# Shaping a helical minibinder for a DUF4440 protein

How can a small helical protein grip a site that mixes aromatic and aliphatic side chains with charged groups and glycine-rich loops? Burying nonpolar surface usually helps, but shapes must match, and polar groups that lose their water need new partners. The target here is a DUF4440 domain-containing protein from Alphaproteobacteria, and the binder has 71 residues in three helices. All structures and binding verdicts below come from computation and interface scoring, not from experiment.

Target sequence: MVKHLLSALILSAGLAACQPEPQPVAEPEIPSEPVAEEATAEAPATAEEIIWAKELAIYEARGEGDISVYLENTADGFSAWPPFTDTPYGRDVLEAIGGGTNGGDQEELTMELVSFTQNGDSAIIYYQTHMTRSADGTPVDYRYEVTHTWANVDGEWQVLGGMARAMPERGEN

Starting binder: QNEEEEEVFEKLFDKLLKILGGSKSAREQRERFKIAFKLFMKGVFDEYDPDEIIENAPRWARLFLDELRAQ

The two are predicted to dock like this:
Amino acid sequence: MVKHLLSALILSAGLAACQPEPQPVAEPEIPSEPVAEEATAEAPATAEEIIWAKELAIYEARGEGDISVYLENTADGFSAWPPFTDTPYGRDVLEAIGGGTNGGDQEELTMELVSFTQNGDSAIIYYQTHMTRSADGTPVDYRYEVTHTWANVDGEWQVLGGMARAMPERGEN
Amino acid sequence: QNEEEEEVFEKLFDKLLKILGGSKSAREQRERFKIAFKLFMKGVFDEYDPDEIIENAPRWARLFLDELRAQ
């Protein structure tokens, strides 16, 4: 910030001779203050951004063998329905499977948000996942389509239910 | 579909139970897991020979659990 030096020069230029029009370099200061400004131009996070960040965090923790992030983000009444069960299951099944420790730390998985819909305190998210390496380091090619319904409960978004299915690489036979 | 597939299934289901760790919750859900795992493995047996399945045994139990967790 070098404008101050320039200001001083101007002040001294005005002075003496013809004279004393010097006004001091009493510059006009900008009073302001540090005030700053602040850049609070950032809008608050949207429900889509919050929910997507939670979905990413859930998958990151699962990749490390930790189901607790998902469990902490389920609403009371959570239920989900895999294609290989006769009826939906609840949080009790997630609790039962959360003790798995068969992974490792080599998982490679990417996620792509496909669509998001919100109506008040309810939201539905659709996304795709693609695992290219399992936690033990084995190359794989697992692709899923996932949907979750989220509810805002007392200011906190929580998963109320969902389904996921494997993406066919071709039509069914 | 045959005795070999049944033997493979039982080995994989035993591995799944070991991964689940024998908690009270896992014991209470065991029959549900067995039925669900049979349906899951039906598709696997349609695409892979038993030897291929056993060679990758931990992967199938883990994939089943990952799919449950993705729901």

Replacements are always in the binder, and the residues they touch belong to the target.

## Step 1: L65M and E67I

In helix 3, L65 rests on target I97, and E67 lies against target F84 and Y144. What do methionine and isoleucine do here?

Result: The score is essentially unchanged, and the starting design stays. M65 keeps the I97 contact, while I67 keeps both aromatic partners and adds P83. Binder R62 loses its salt bridge to target D136, so gains and losses may cancel.

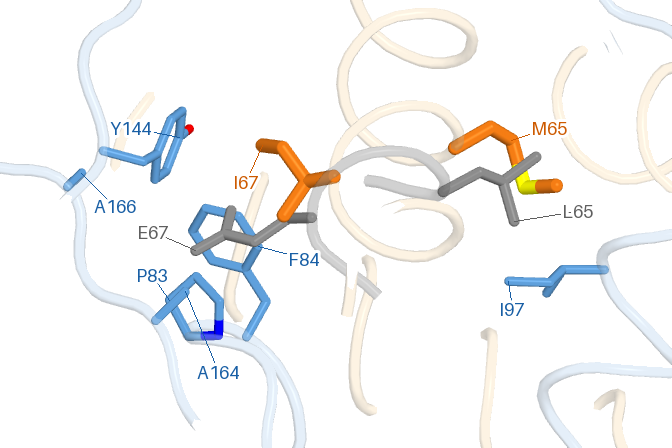
E67I and L65M near target P83, F84, I97 and Y144, with old side chains gray, new ones orange and target residues blue. Each close-up shows one of several predicted models, with close polar atoms joined by dashes; only those that persist from model to model count as bonds in the text.

## Step 2: Q71M

The C-terminal Q71 touches target P82 and makes a backbone hydrogen bond to H148. How does methionine compare?

Result: Q71M is predicted to boost binding greatly and gives the best design so far. M71 keeps those contacts, adds a backbone hydrogen bond to target Y70, and nestles among F78, A80, Y89, V93 and L94. Its flexible, nonpolar chain probably fills a hydrophobic pocket that suits an amide poorly.

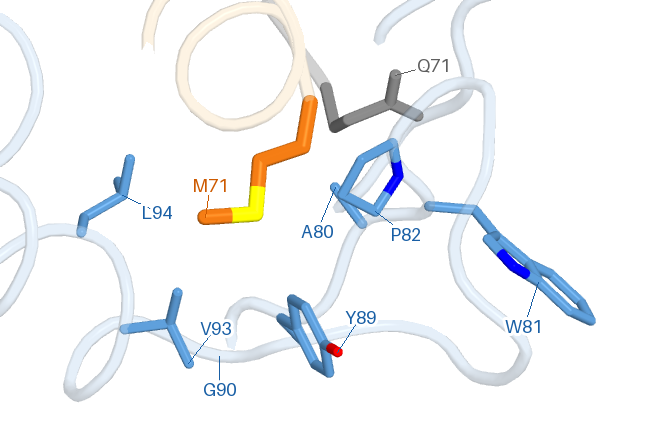
Q71M beside target A80, P82, Y89, V93 and L94.

## Step 3: L68F and M71T

L68, in helix 3, contacts target P82, F84, Y89 and I97, and M71 occupies the neighboring pocket. What follows when one grows and the other shrinks?

Result: The pair is far inferior by the score. F68 adds T85 and V93, but T71 loses F78, A80, Y89, V93 and L94, lying instead by W81, P82, M163 and A164. Vacating the pocket is a plausible cause, although the phenylalanine may contribute.

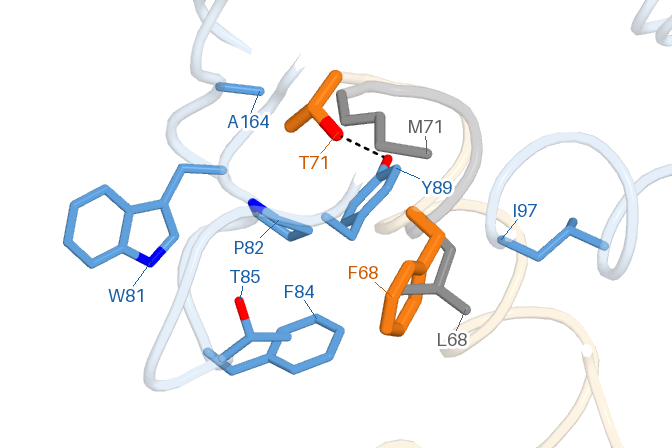
M71T and L68F near target W81, P82, F84 and Y89.

## Step 4: F64P and R69A

F64 leans on target F84. R69 touches target R62, I67, I97 and G99 and hydrogen-bonds to the backbone of I97 and G98. How do proline and alanine fare at these helix 3 positions?

Result: They are computed to be strongly unfavorable, and no reliable complex emerges. Proline lacks a backbone NH and may disrupt the helix, but the two effects cannot be separated.

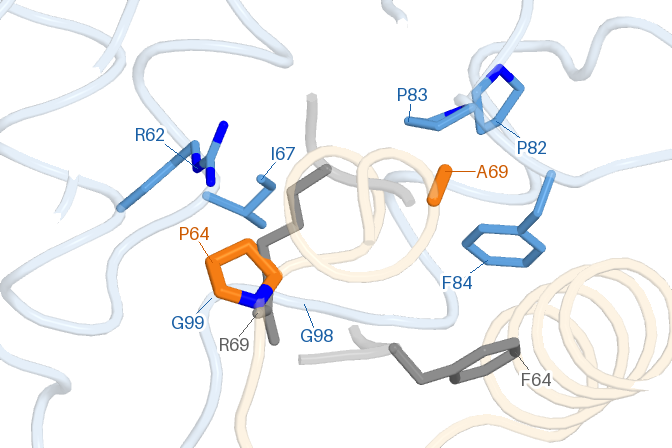
R69A and F64P overlaid on the earlier pose, near target R62, F84, G98 and G99.

## Step 5: L20R, R59H, R62K and E67I

L20, in helix 1, contacts target I97. In helix 3, R59 hydrogen-bonds to Y142, and binder R62 grazes N102 and G103. E67 now touches P83 and F84, hydrogen-bonds to Y144 and pairs with R170. What do these replacements do together?

Result: Predicted binding diminishes sharply. R20, H59 and K62 only brush the target, and I67 keeps its packing but cannot make glutamate's polar bonds. Lost hydrogen bonds and a charge beside nonpolar I97 could each matter.

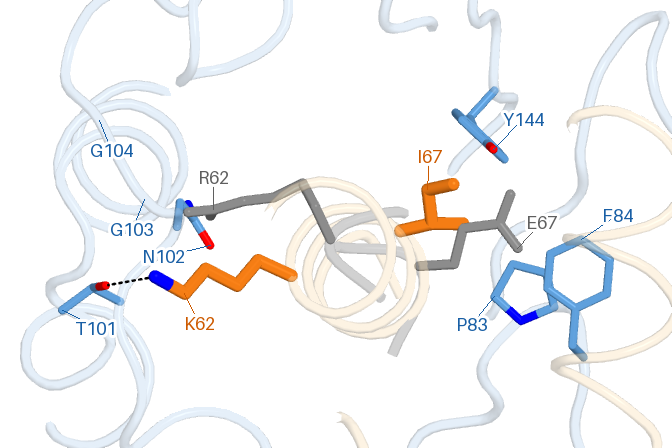
E67I and R62K near target F84, T101, N102 and Y144.

## Step 6: L20A, A36E, E47L and E67H

L20 sits on target I97, and E67 bonds to Y144 and R170. In helix 2, A36 skims F84, T85 and Y89, while E47 has no lasting partner. How does this combination score?

Result: It is far inferior, with no dependable pose. Trimming L20, putting a charge near aromatic rings and removing the carboxylate at 67 are all possible causes.

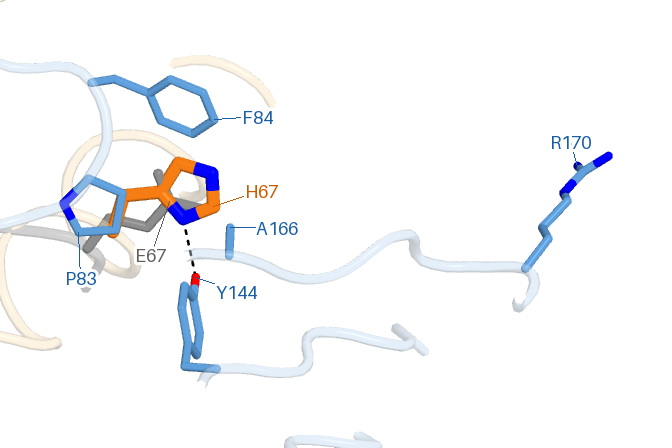
E67H beside target P83, F84, Y144 and R170.

## Step 7: M71N

M71 combines pocket packing with backbone hydrogen bonds to target Y70 and H148. What happens with asparagine?

Result: This replacement alone is computed to be highly unfavorable. N71 keeps both backbone bonds and touches A80, P82 and M163, but loses F78, Y89, V93 and L94. As with glutamine and threonine, a polar side chain misses these residues, suggesting that methionine's advantage lies in nonpolar burial.

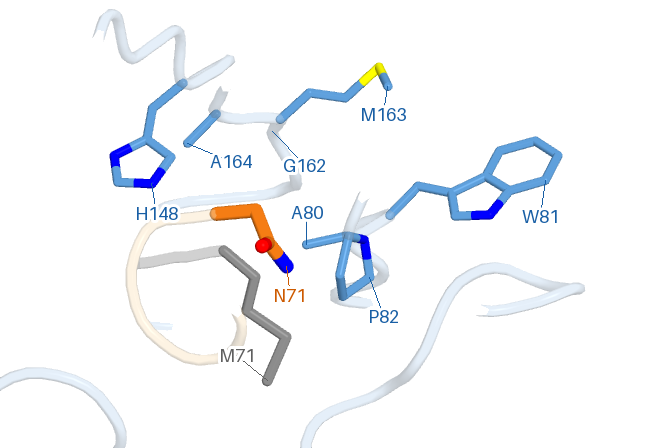
M71N near target A80, P82, H148 and M163.

## Step 8: L68V

L68 lies against target P82, F84, Y89 and I97. What does removing one carbon do?

Result: Predicted binding is about level, and leucine stays. V68 loses P82 but retains the others, apparently covering enough of this hydrophobic patch.

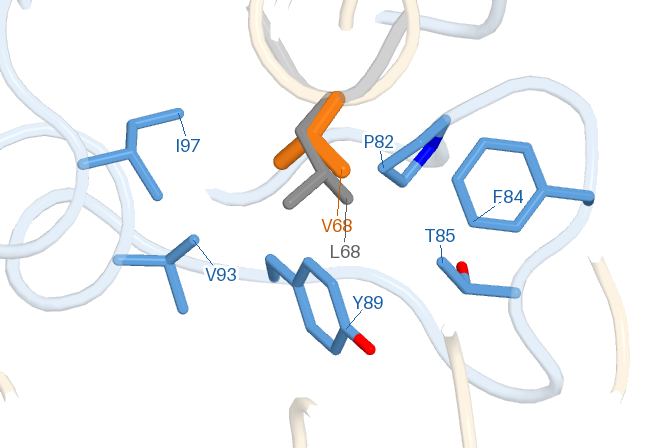
L68V among target P82, F84, Y89 and I97.

## Step 9: R32W, L39M, F64W and E67D

In helix 2, R32 lies along target Y89 and V93 and forms a salt bridge with D92, while L39 touches T85 and D86. F64 and E67 both contact F84, with E67 also bonding to Y144 and R170. How do these replacements compare?

Result: The variant is far inferior by the score and has no trustworthy pose. Tryptophan cannot supply the salt bridge at 32 and may crowd position 64, while aspartate has less reach. No single cause is established.

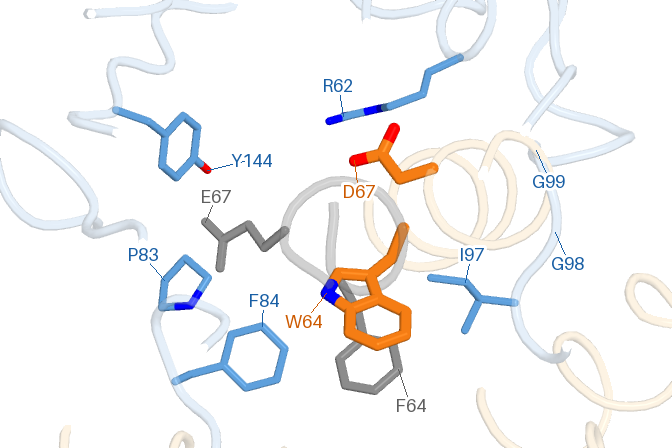
E67D and F64W overlaid on the earlier pose, near target P83, F84 and Y144.

## Step 10: R32A, E47N, R69S and M71W

R32 pairs with target D92, E47 has no regular contact, R69 bonds to the backbone of I97 and G98, and M71 fills its pocket. What is the combined effect?

Result: The set is predicted to diminish binding severely, leaving the pose uncertain. Alanine removes the salt bridge, and tryptophan may be too bulky for the pocket. Little can be concluded about any one replacement.

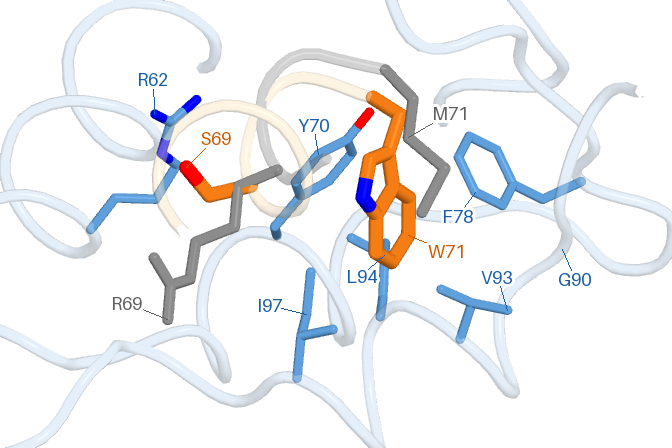
M71W and R69S overlaid on the earlier pose, near target F78, V93, L94 and I97.

## Step 11: R62F, E67D, L68Y and R69N

Binder R62 grazes target N102 and G103, E67 bonds to Y144 and R170, L68 covers the patch around F84, and R69 reaches I97 and G98. How does helix 3 respond to changing them all?

Result: The change is computed to be very unfavorable, and the binder finds no convincing placement. A shortened acid at 67 or a hydroxyl in the nonpolar patch at 68 might be responsible, but there are no contacts to settle it.

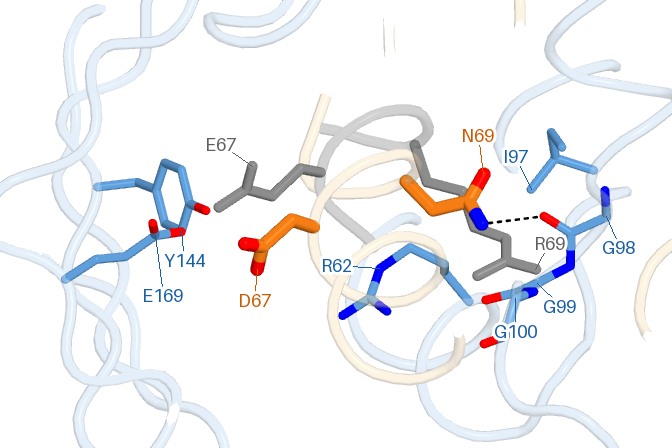
R69N and E67D near target R62, I97, G98 and Y144.

## Step 12: G22P, S25P, D66Y and A70L

G22, in a loop, has no steady partner, and S25, early in helix 2, touches target A96. In helix 3, D66 makes a backbone hydrogen bond to target R62 but sits near the like-charged E107. A70 skims target Y59, R62, V146, H148 and A164. What do two prolines and two larger side chains bring?

Result: The variant is superior by the score and becomes the best design so far. Y66 packs against M131 and Y144, and L70 against target Y59, P83 and Y144. P25 keeps A96, while P22 stays off the interface. Added burial and relief of charge repulsion probably help, and the prolines may stiffen the binder, but the credit is shared.

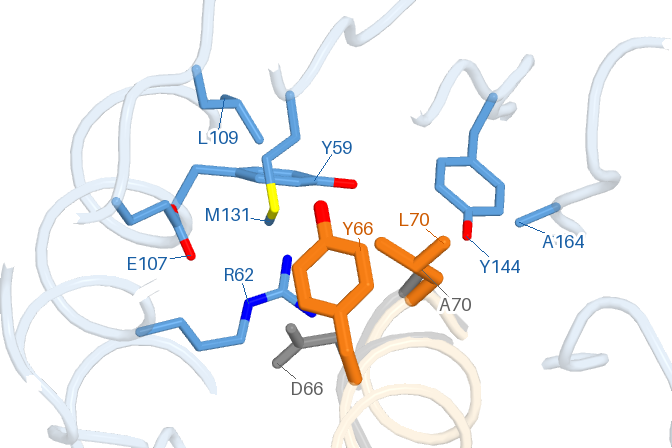
A70L and D66Y near target Y59, E107, M131 and Y144.

## Step 13: R32K

R32 touches target Y89 and V93 and pairs with D92. What happens when lysine supplies the positive charge?

Result: Lysine is predicted to diminish binding greatly. K32 keeps D92 and V93 but loses Y89, the pose shifts, and binder Q29 loses its hydrogen bond to D92. Charge alone seems insufficient, and arginine's longer reach and flat guanidinium group may help seat helix 2.

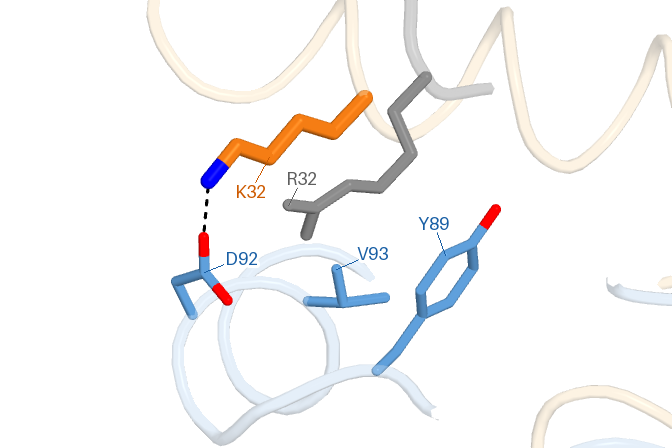
R32K beside target Y89, D92 and V93.

## Step 14: L39Y, R59Y, L65V and E67D

L39 touches target T85 and D86, R59 bonds to Y142, and L65 rests on I97 and T101. E67 contacts P83 and F84 and bonds to Y144. How do two tyrosines and two shorter side chains fare?

Result: By the score they are far inferior. Y39 keeps only D86, binder Y59 merely brushes Y142, V65 only grazes G100, and D67 loses Y144. The penalty may be spread across these losses.

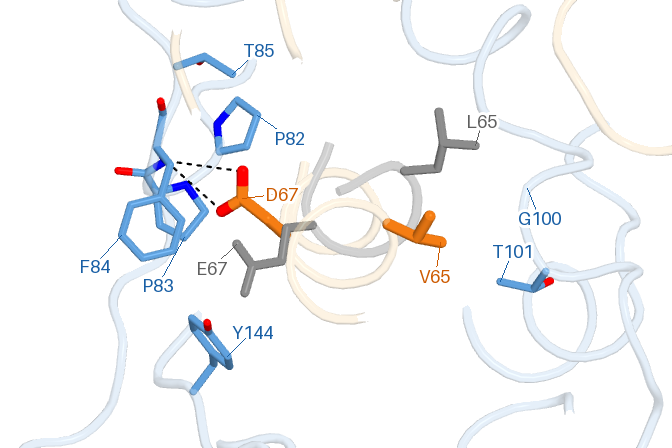
E67D and L65V near target P83, F84, G100 and Y144.

## Step 15: R59H

R59 hydrogen-bonds to target Y142. What does histidine do with no other replacement alongside it?

Result: It is computed to be strongly unfavorable. H59 scarcely reaches Y142, the pose shifts, and binder P25 loses target A96. Like tyrosine in step 14, histidine fails to make the bond, so arginine's long, flexible donor may help position the binder.

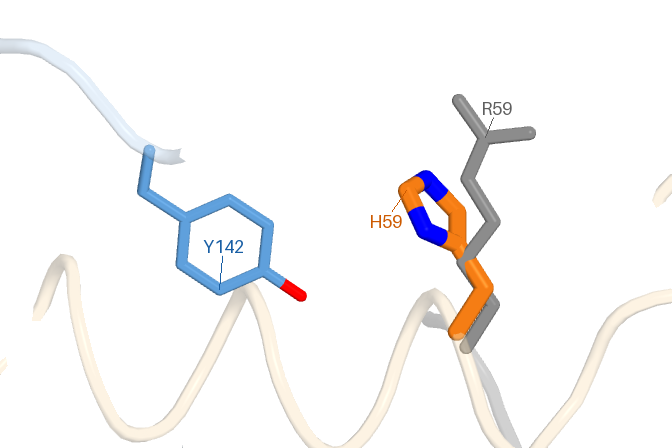
R59H beside target Y142, with the old binder overlaid on the new pose.

## Step 16: E10D and R69S

E10, in helix 1, makes no consistent contact. R69 touches target R62, I67 and I97 and now hydrogen-bonds to T101 and N102. What follows from shortening both?

Result: The pair is predicted to boost binding and is carried forward as the best design so far. D10 remains off the interface, and S69 touches only target R62, so their contacts do not explain the gain. Removing a positive charge beside that arginine may help, though neither replacement is tested alone. The loss in step 10, which includes R69S, may therefore stem from its other changes.

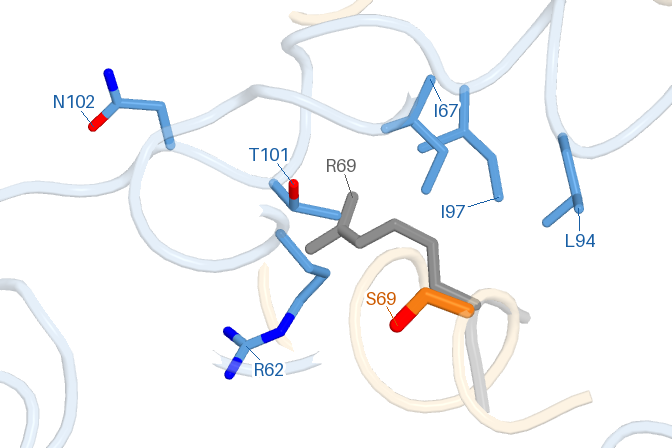
R69S near target R62, I67, I97, T101 and N102.

## Step 17: L68K

L68 is surrounded by target P82, F84, Y89, V93 and I97. How does lysine fare there?

Result: It is far inferior by the score, and no credible pose remains. Valine is tolerated here, so the likely problem is burying a charge without a partner.

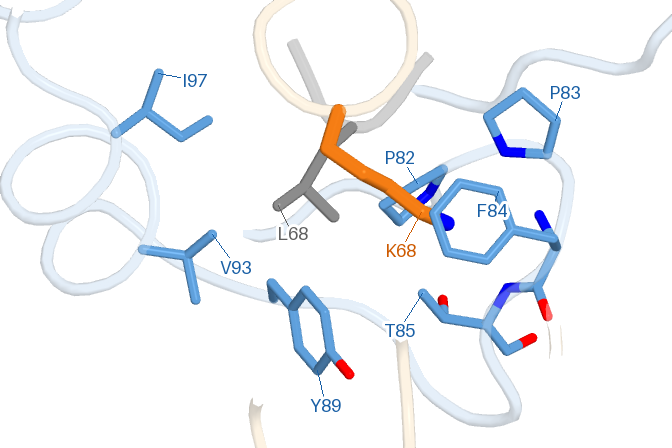
L68K overlaid on the earlier pose, among target P82, F84, Y89, V93 and I97.

## The final design

The best design overall comes from step 16 and carries E10D, G22P, S25P, D66Y, R69S, A70L and Q71M. It is far superior to the start by the score, and its interface is predicted with confidence.

Final binder: QNEEEEEVFDKLFDKLLKILGPSKPAREQRERFKIAFKLFMKGVFDEYDPDEIIENAPRWARLFLYELSLM

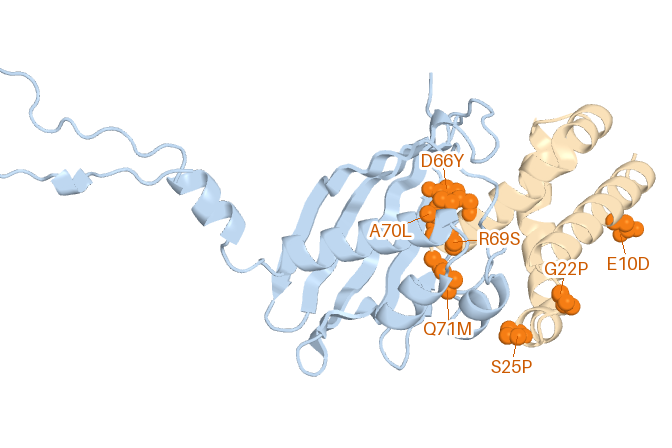
The final complex, with the target pale blue, the binder pale orange and side chains that differ from the start as orange spheres.

## What this target wants

The predictions favor nonpolar contacts concentrated at the binder's C-terminal end. The clearest case is methionine at 71, in the pocket lined by target F78, A80, P82, Y89 and L94. Position 68 suits leucine or valine. Tyrosine at 66 and leucine at 70, supported only as part of a group, pack around target Y144. Binder F40 and F64 cover target F84, while L20 and L65 cover I97.

Among polar positions, the predictions favor arginine at 32, against target D92 and Y89, and arginine at 59, although its bond to Y142 is not among the final design's contacts. Glutamate at 67 bonds to Y144, but isoleucine is tolerated in one early pairing. Position 69 can be as small as serine.

The predictions argue against short polar residues at 71, lysine at 68 or 32, and histidine at 59. Proline at 64 and aspartate at 67 also warrant caution, though both appear only alongside other replacements.